The target is a putative PIN family toxin of a toxin-antitoxin system from Rhodocyclus.

Target sequence: MPEPQSSANTSRSGDCHAAATAAGGTPRRLVLDTNIVIDLLHFADPATVWLNEPIADGSVRCFATQECIDELASVLPRPQFRLDAAAVERILARYLELVTLVDDSALDAGVIDAIPRCRDRDDQKFLVLAAFAEADLLITRDRELLRLALPGRRAPPCAIKTAAAARDWLATSATQELVGAVDQATQA

Starting binder sequence: MPSDEEDEEEIDRVVERIGERIAKKHRNISPKSRERLAKSLRRVFPAALFSYREEKREQERRRQ

Modelled complex:
């Protein structure tokens, strides 16, 4: 009755080990819009703070450009946030600690042209960044960005979700990312 | 009340501190990209700082 090794694999040469080691635990690649950054870093919004742990343990990487930093810097001093200059600087510093800065200015024009246009033109930069960084997910609460993920539209460069939906997506996508890494290796 | 000179000095200090953080944490960003970011911060931060200080001055006047 060889049932005691339910954790034992049916084939050691072809088991999940190859799939797990092929991926090596590749971090999921995220883009956060400006409002999500403020929710996380200024308000400590319960819908967003779950991001702190996967960022700290390296299972998530967040990407930003110069334009993302410019927008955050221009928005934080608005009166509704009640921040002095030192607090604005502290939030900018925390943002720089959590992101990988990239320069997406060299992104191929053909790739840029394939990106769906957001009705909120100020948000187009997040879609361009997502394409450049090969992001898995853009987190936003902007309805115009979220609309781009609806069926029947030109495909956006990545999944687009609210912070709450992103938490569920990340919990599920650990298995899907492992499967995707195996598929990527077989297609290369 | 903050003067234009005080604002400029504060902006310079912020830009310098942000540049140091980039140099420590974002080694992969080229010096050219870091300089572009510094120029961008110098362009956007003064307007933001001015708006904040105008509201603070207004609050102080109302307290008097």
């Amino acid at each position: 009755m060889p049932e005691p090794q339910s954790s034992a694999n049916t084939s050691r040469s072809g088991d999940c080990h190859a799939a797990a080691t092929a991926a090596g635990g590749t971090p999921r690649r995220l883009v956060l819009d400006t409002n999500i950054v403020i929710d996380l870093l200024h308000f400590a919004d319960p819908a967003t703070v779950w991001l702190n742990e996967p960022i700290a343990d390296g299972s998530v990487r967040c990407f930003a450009t110069q334009e993302c930093i410019d927008e955050l810097a221009s928005v934080l001093p608005r009166p509704q946030f009640r921040l002095d200059a030192a607090a604005v600087e502290r939030i900018l510093a925390r943002y720089l600690e959590l992101v990988t800065l990239v320069d997406d200015s060299a992104l191929d024009a053909g790739v840029i042209d394939a990106i769906p246009r957001c009705r909120d033109r100020d948000d187009q930069k997040f879609l361009v960044l997502a394409a450049f960084a090969e992001a898995d997910l853009l987190i936003t609460r902007d309805r115009e960005l979220l609309r781009l993920a609806l069926p029947g539209r030109r495909a956006p460069p990545c999944a687009i979700k609210t912070a709450a939906a992103a938490r569920d997506w990340l919990a599920t996508s650990a298995t899907q990312e492992l499967v995707g890494a195996v598929d990527q290796a077989t297609q290369a | 009340m903050p003067s234009d000179e005080e604002d400029e000095e504060e902006i310079d200090r912020v830009v310098e501190r942000i540049g140091e953080r980039i140099a420590k944490k974002h080694r992969n960003i080229s010096p050219k990209s870091r300089e572009r970011l510094a120029k961008s911060l110098r362009r956007v931060f003064p307007a933001a700082l001015f708006s904040y200080r105008e509201e603070k001055r207004e609050q102080e006047r109302r307290r008097q």

All structures and binding effects here are predictions from a model, and none is an experimental finding.

What happens when the binder takes V14Q+R21F+L37T?

Prediction: The candidate comes out far behind the parent sequence. In the parent, V14 and R21 on the first helix rest against the target's E89 and A93, while L37 on the second meets the target's Q66 and I69. The candidate cannot be placed reliably on the target, so its new contacts are unknown. Lost hydrophobic packing is a plausible cause, but no single mutation can be blamed.

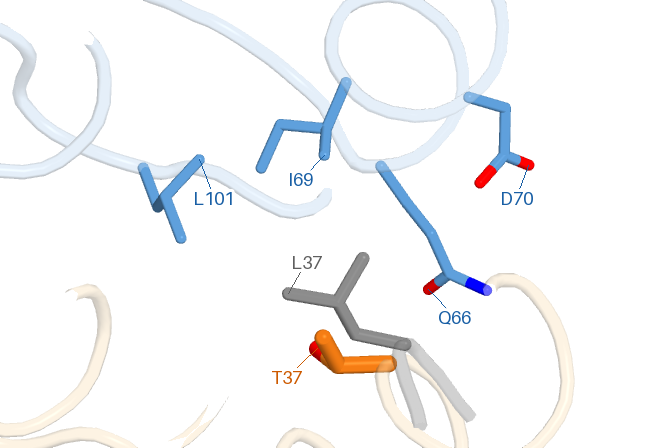
L37T near target Q66, I69, D70 and L101, overlaid on the parent's pose, with the old side chain gray, the new one orange and target residues blue. Here and below, any dashes link polar atoms that lie close in one sampled model; the discussion ignores those that don't recur across predictions.

How does R21H+S33Q compare?

Prediction: It is expected to be a weaker binder, and the parent sequence stays. Binder R21 lies against the target's A93, and S33 only grazes the target's Q66 and D103. Histidine gives up arginine's reach and dependable positive charge, which may matter on an acidic surface, though the candidate's placement is too uncertain to tell.

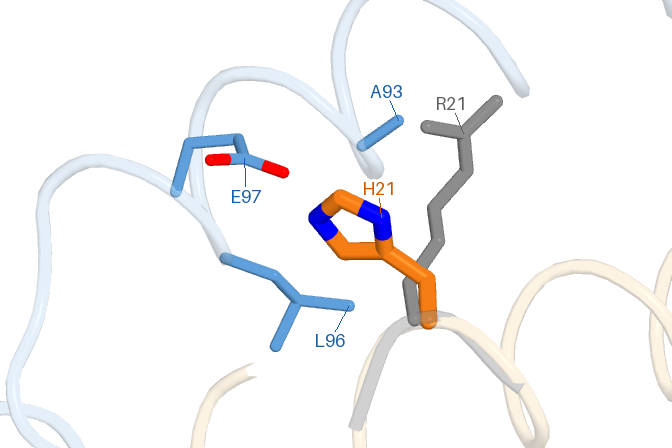
R21H overlaid on the parent's pose, beside target A93, L96 and E97.

What about H26N, in the loop between the binder's helices?

Prediction: This mutation is computed to be unfavorable and is dropped. H26 hydrogen-bonds to the backbone of the target's L96 and nestles against its V99 and L101. No dependable complex emerges with asparagine, which can form hydrogen bonds but probably cannot replace the ring's packing.

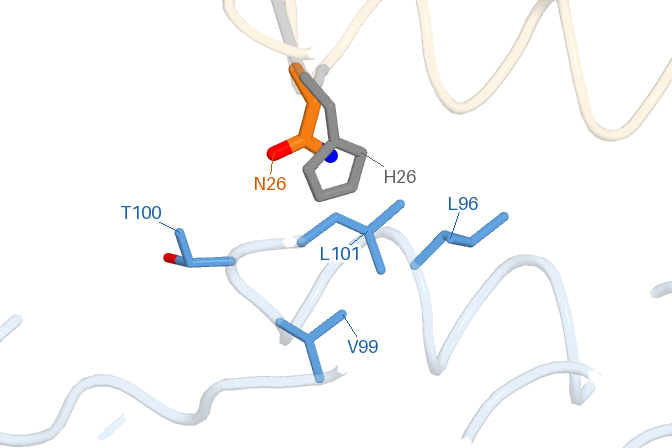
H26N overlaid on the parent's pose, with target L96, V99, T100 and L101.

Where does I18S+S33K+S40H land?

Prediction: It is predicted to bind far worse, with no trustworthy pose, and is set aside. In the parent sequence, I18 leans on the target's E89, S40 hydrogen-bonds to the target's D70, and S33 is peripheral. Serine removes hydrophobic bulk from the first helix and histidine may crowd the second, but these effects cannot be separated.

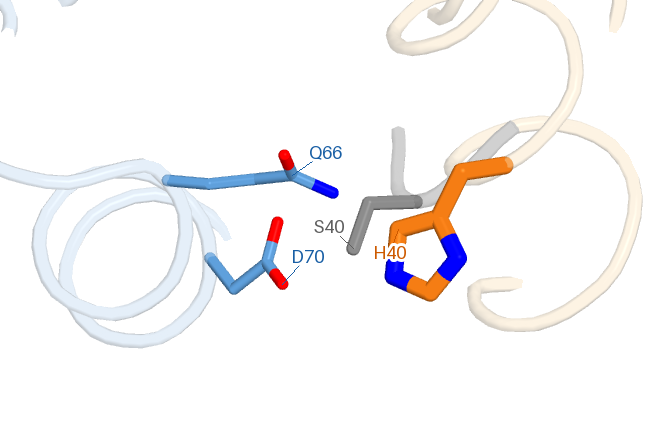
S40H overlaid on the parent's pose, near target Q66 and D70.

What does the loop mutation I29A do?

Prediction: It is predicted to weaken binding, so isoleucine stays. Binder I29 sits against the target's L101 and V102. Although the new arrangement is uncertain, alanine's lone methyl group is presumably too short to cover this hydrophobic patch.

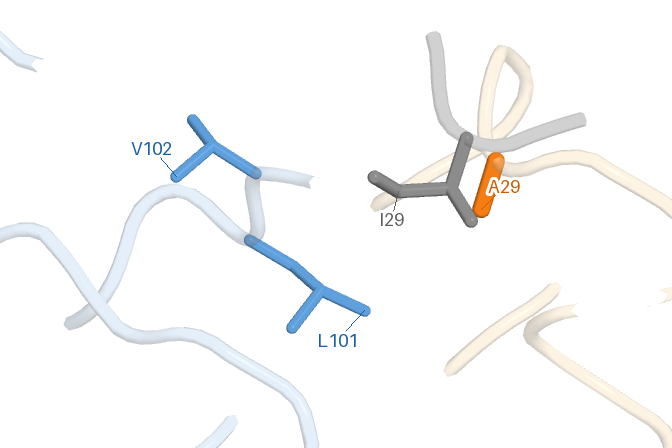
I29A beside target L101 and V102.

How much difference does L41N make on the second helix?

Prediction: The candidate is expected to be a much weaker binder and is discarded. Binder L41 only brushes the target's A73, and asparagine yields no reliable pose, so the contacts do not explain the size of the effect. The leucine may help hold the binder's own helices together.

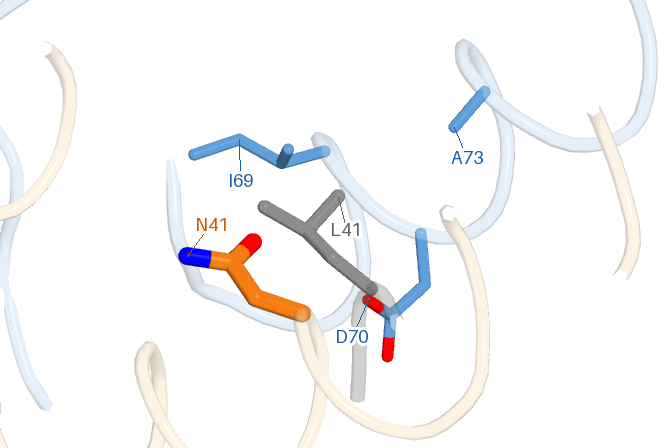
L41N overlaid on the parent's pose, near target I69, D70 and A73.

How does the second helix respond to S33A+V44Y?

Prediction: The pair comes out behind, leaving the parent sequence in place. Binder S33 has little contact to lose, whereas V44 fits against the target's small A73. Tyrosine could be too bulky there, but the candidate's pose is unresolved and neither mutation is tested alone.

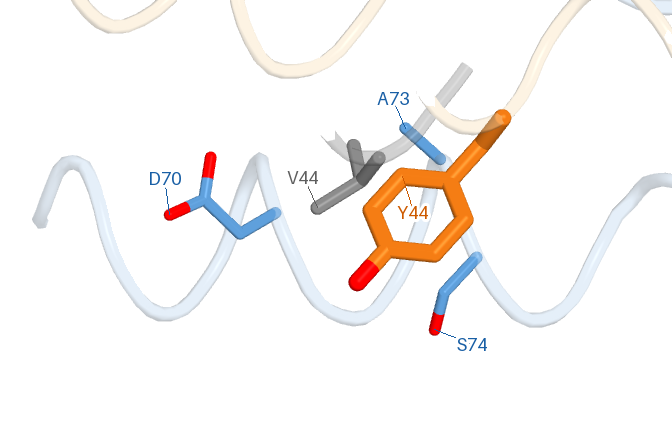
V44Y with target D70, A73 and S74.

And if position 41 takes a ring, with L41H?

Prediction: This is computed to be strongly unfavorable, and leucine is kept. The parent's light contact with the target's A73 again gives way to an uncertain pose. Asparagine and histidine differ in size but are both polar, which suggests that this position needs hydrophobic character.

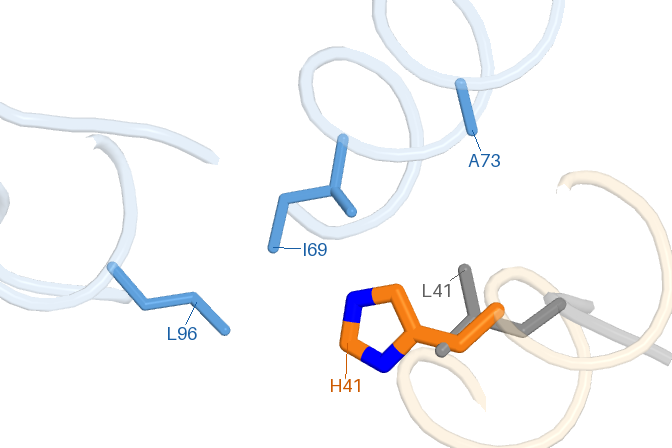
L41H overlaid on the parent's pose, near target I69, A73 and L96.

What follows from K25I, at the end of the first helix?

Prediction: The candidate is predicted to bind worse and is not kept. Binder K25 lies along the target's E97, where a flexible, positive side chain is a natural partner. Isoleucine is branched and uncharged, a likely mismatch, though there is no firm pose to confirm it.

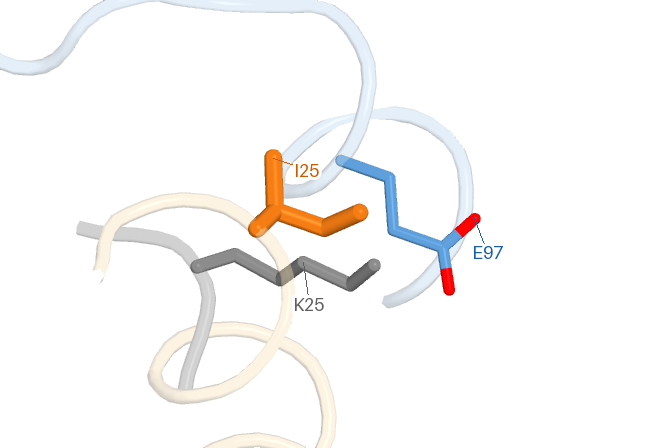
K25I next to target E97.

How does H26M fare in the loop?

Prediction: It too is predicted to weaken binding, so histidine remains. Methionine could pack against the target's V99 and L101, but its side chain cannot donate a hydrogen bond to the target's L96 backbone, and no clear pose results. Taken with H26N, this suggests that the site favors ring shape and hydrogen bonding together.

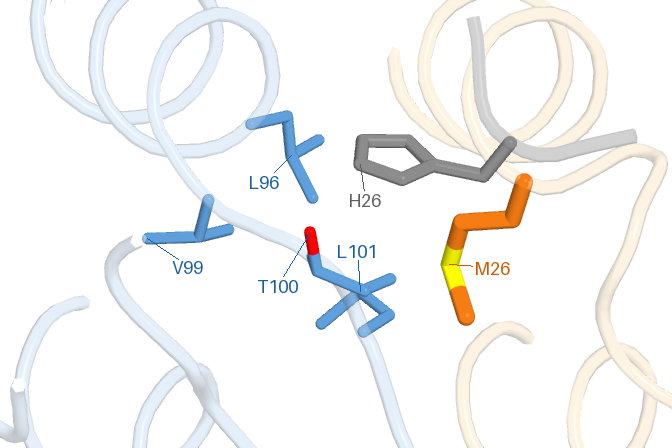
H26M overlaid on the parent's pose, with target L96, V99, T100 and L101.

What is the effect of K25I+Y52E?

Prediction: The combination comes out behind and is dropped. In the parent sequence, K25 touches the target's E97 and Y52, on the second helix, touches the target's D84. Both replacements make the binder more negative beside acidic residues, and its placement is uncertain. Since K25I is unfavorable alone, this says little about Y52E.

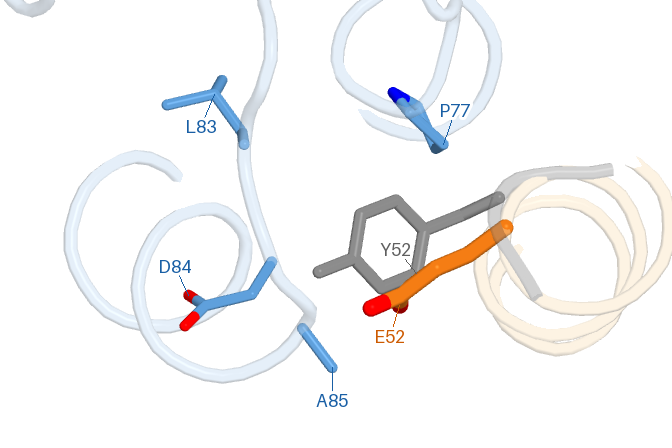
Y52E near target P77, L83, D84 and A85.

And what of A48L+Y52E?

Prediction: This pair is predicted to strengthen binding, and it becomes the parent sequence. Binder A48 touches only the target's P77, whereas L48 also reaches the target's A85 and V88. E52 retains contact with the target's D84, adds contact with A85 and hydrogen-bonds to that residue's backbone, although it brings a negative charge close to D84. Elsewhere, binder R36 and F45 gain packing against the target's Q66 and A85, respectively. Leucine filling a hydrophobic gap is an attractive explanation, but neither mutation is isolated.

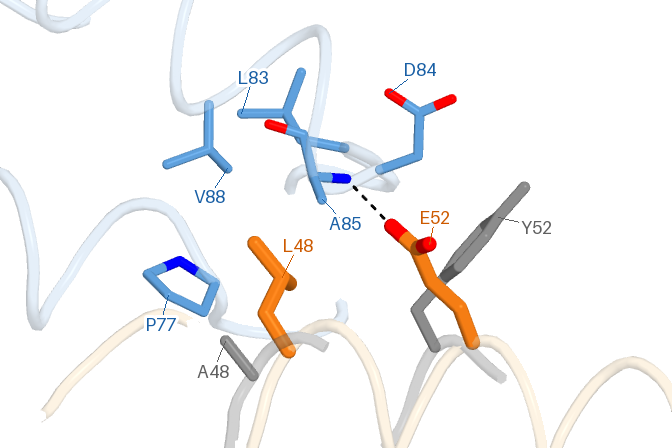
A48L+Y52E with target P77, L83, D84, A85 and V88, the old binder overlaid on the new pose.

What does the added methyl group of S40T do?

Prediction: The candidate is expected to be a stronger binder, and T40 is carried forward. In the current parent sequence, S40 hydrogen-bonds to the target's Q66 and D70. Threonine gives up the bond to Q66, keeps the one to D70 and also packs against D70. Meanwhile, binder I18 shifts from the target's E89 to its L96. The benefit may come from a snugger fit that preserves the hydroxyl group.

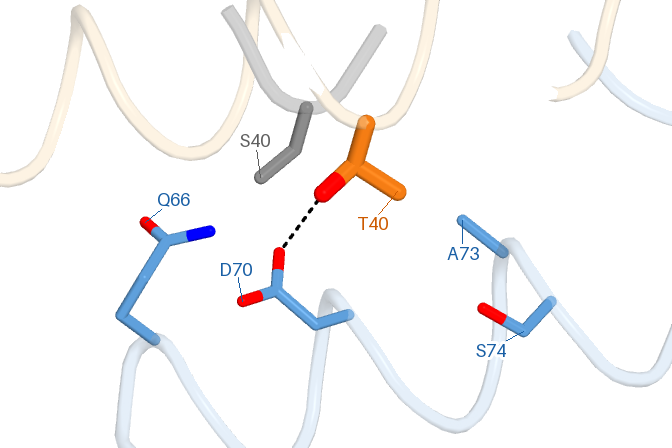
S40T with target Q66, D70, A73 and S74.

How does R21H+I22F play out on the first helix?

Prediction: It comes out about level with the parent sequence, which is retained. Binder R21 by now has a salt bridge to the target's E97. Histidine loses it, but keeps contact with the target's A93, hydrogen-bonds to its backbone and touches L96. F22 extends isoleucine's contact with the target's L96 to include L101. Binder I18 swings back from the target's L96 to E89, and binder L37 leaves the target's I69. The gains and losses may simply cancel.

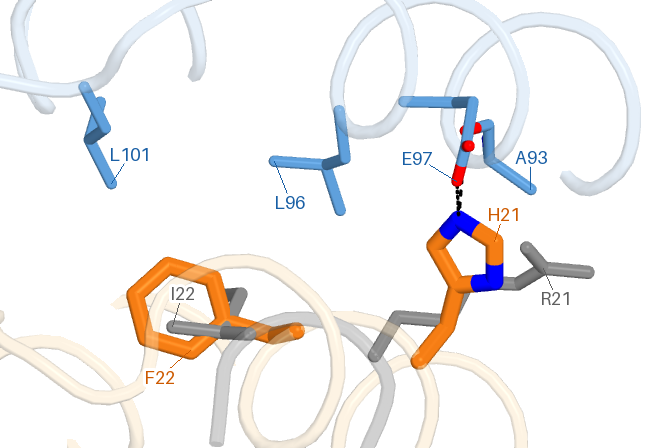
R21H+I22F with target A93, L96, E97 and L101.

What happens with I18L+I22F+S51R?

Prediction: The trio is predicted to bind better and becomes the parent sequence. Binder L18 trades isoleucine's contact with the target's L96 for E89, L92 and A93, while F22 spans the target's L96 and L101. On the second helix, S51 has no lasting contact, but R51 reaches the target's P77 backbone with a hydrogen bond. Binder L37, T40 and E52 lose packing against the target's I69, D70 and D84, respectively. Broader hydrophobic coverage and the new bond plausibly outweigh these losses, though the credit belongs to the set.

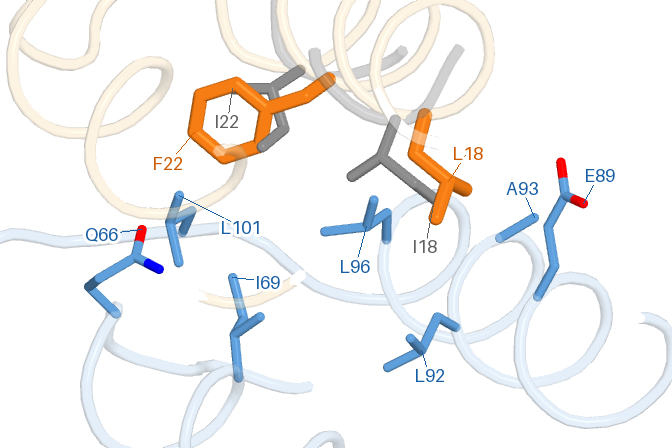
I18L+I22F with target Q66, I69, E89, L92, A93, L96 and L101.

Where does K25R+R34I stand?

Prediction: It is computed to be unfavorable, and neither mutation is kept. Binder R25, like lysine, lies against the target's E97 and hydrogen-bonds to its backbone. Position 34, on the second helix, has no persistent target contact with either side chain. Binder I29 loses the target's V102, while binder F22, H26 and L48 pick up the target's I69, T100 and D84, respectively. These contacts offer no clear explanation.

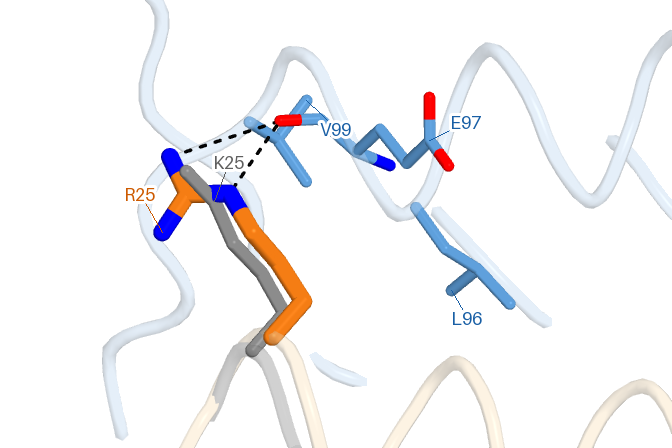
K25R beside target L96, E97 and V99.

The best design overall carries I18L+I22F+S40T+A48L+S51R+Y52E. It is predicted to bind far better than the starting binder, and its interface is modelled with confidence.

Final binder sequence: MPSDEEDEEEIDRVVERLGERFAKKHRNISPKSRERLAKTLRRVFPALLFREREEKREQERRRQ

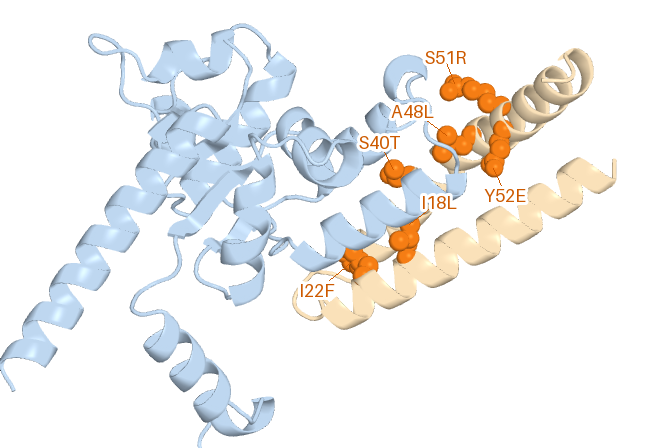
The final complex, with the target pale blue, the binder pale orange and side chains that differ from the start as orange spheres.

So what does this target want? The predictions favor hydrophobic side chains along both helices and the loop. Binder L18 covers the target's E89, L92 and A93, F22 covers L96 and L101, and I29 covers L101 and V102. On the second helix, binder V44, F45 and L48 together meet the target's A73, P77, A85, V88 and E89.

Around this packing, the predictions favor long, positive side chains facing the target's acids: binder R17 at E89, R21 and K25 at E97, and R36 at D70. Hydrogen bonds come from the binder's H26 ring to the target's L96 backbone, the small T40 hydroxyl to D70, and R51 to the P77 backbone. Binder E10 and E52 sit near like charges on the target's E89 and D84, so their presence is no evidence that acids are preferred there.

The clearest changes to avoid in the binder are polar replacements for L41, even though it hardly meets the target, along with shrinking I29, exchanging H26 for asparagine or methionine, and putting isoleucine in place of K25.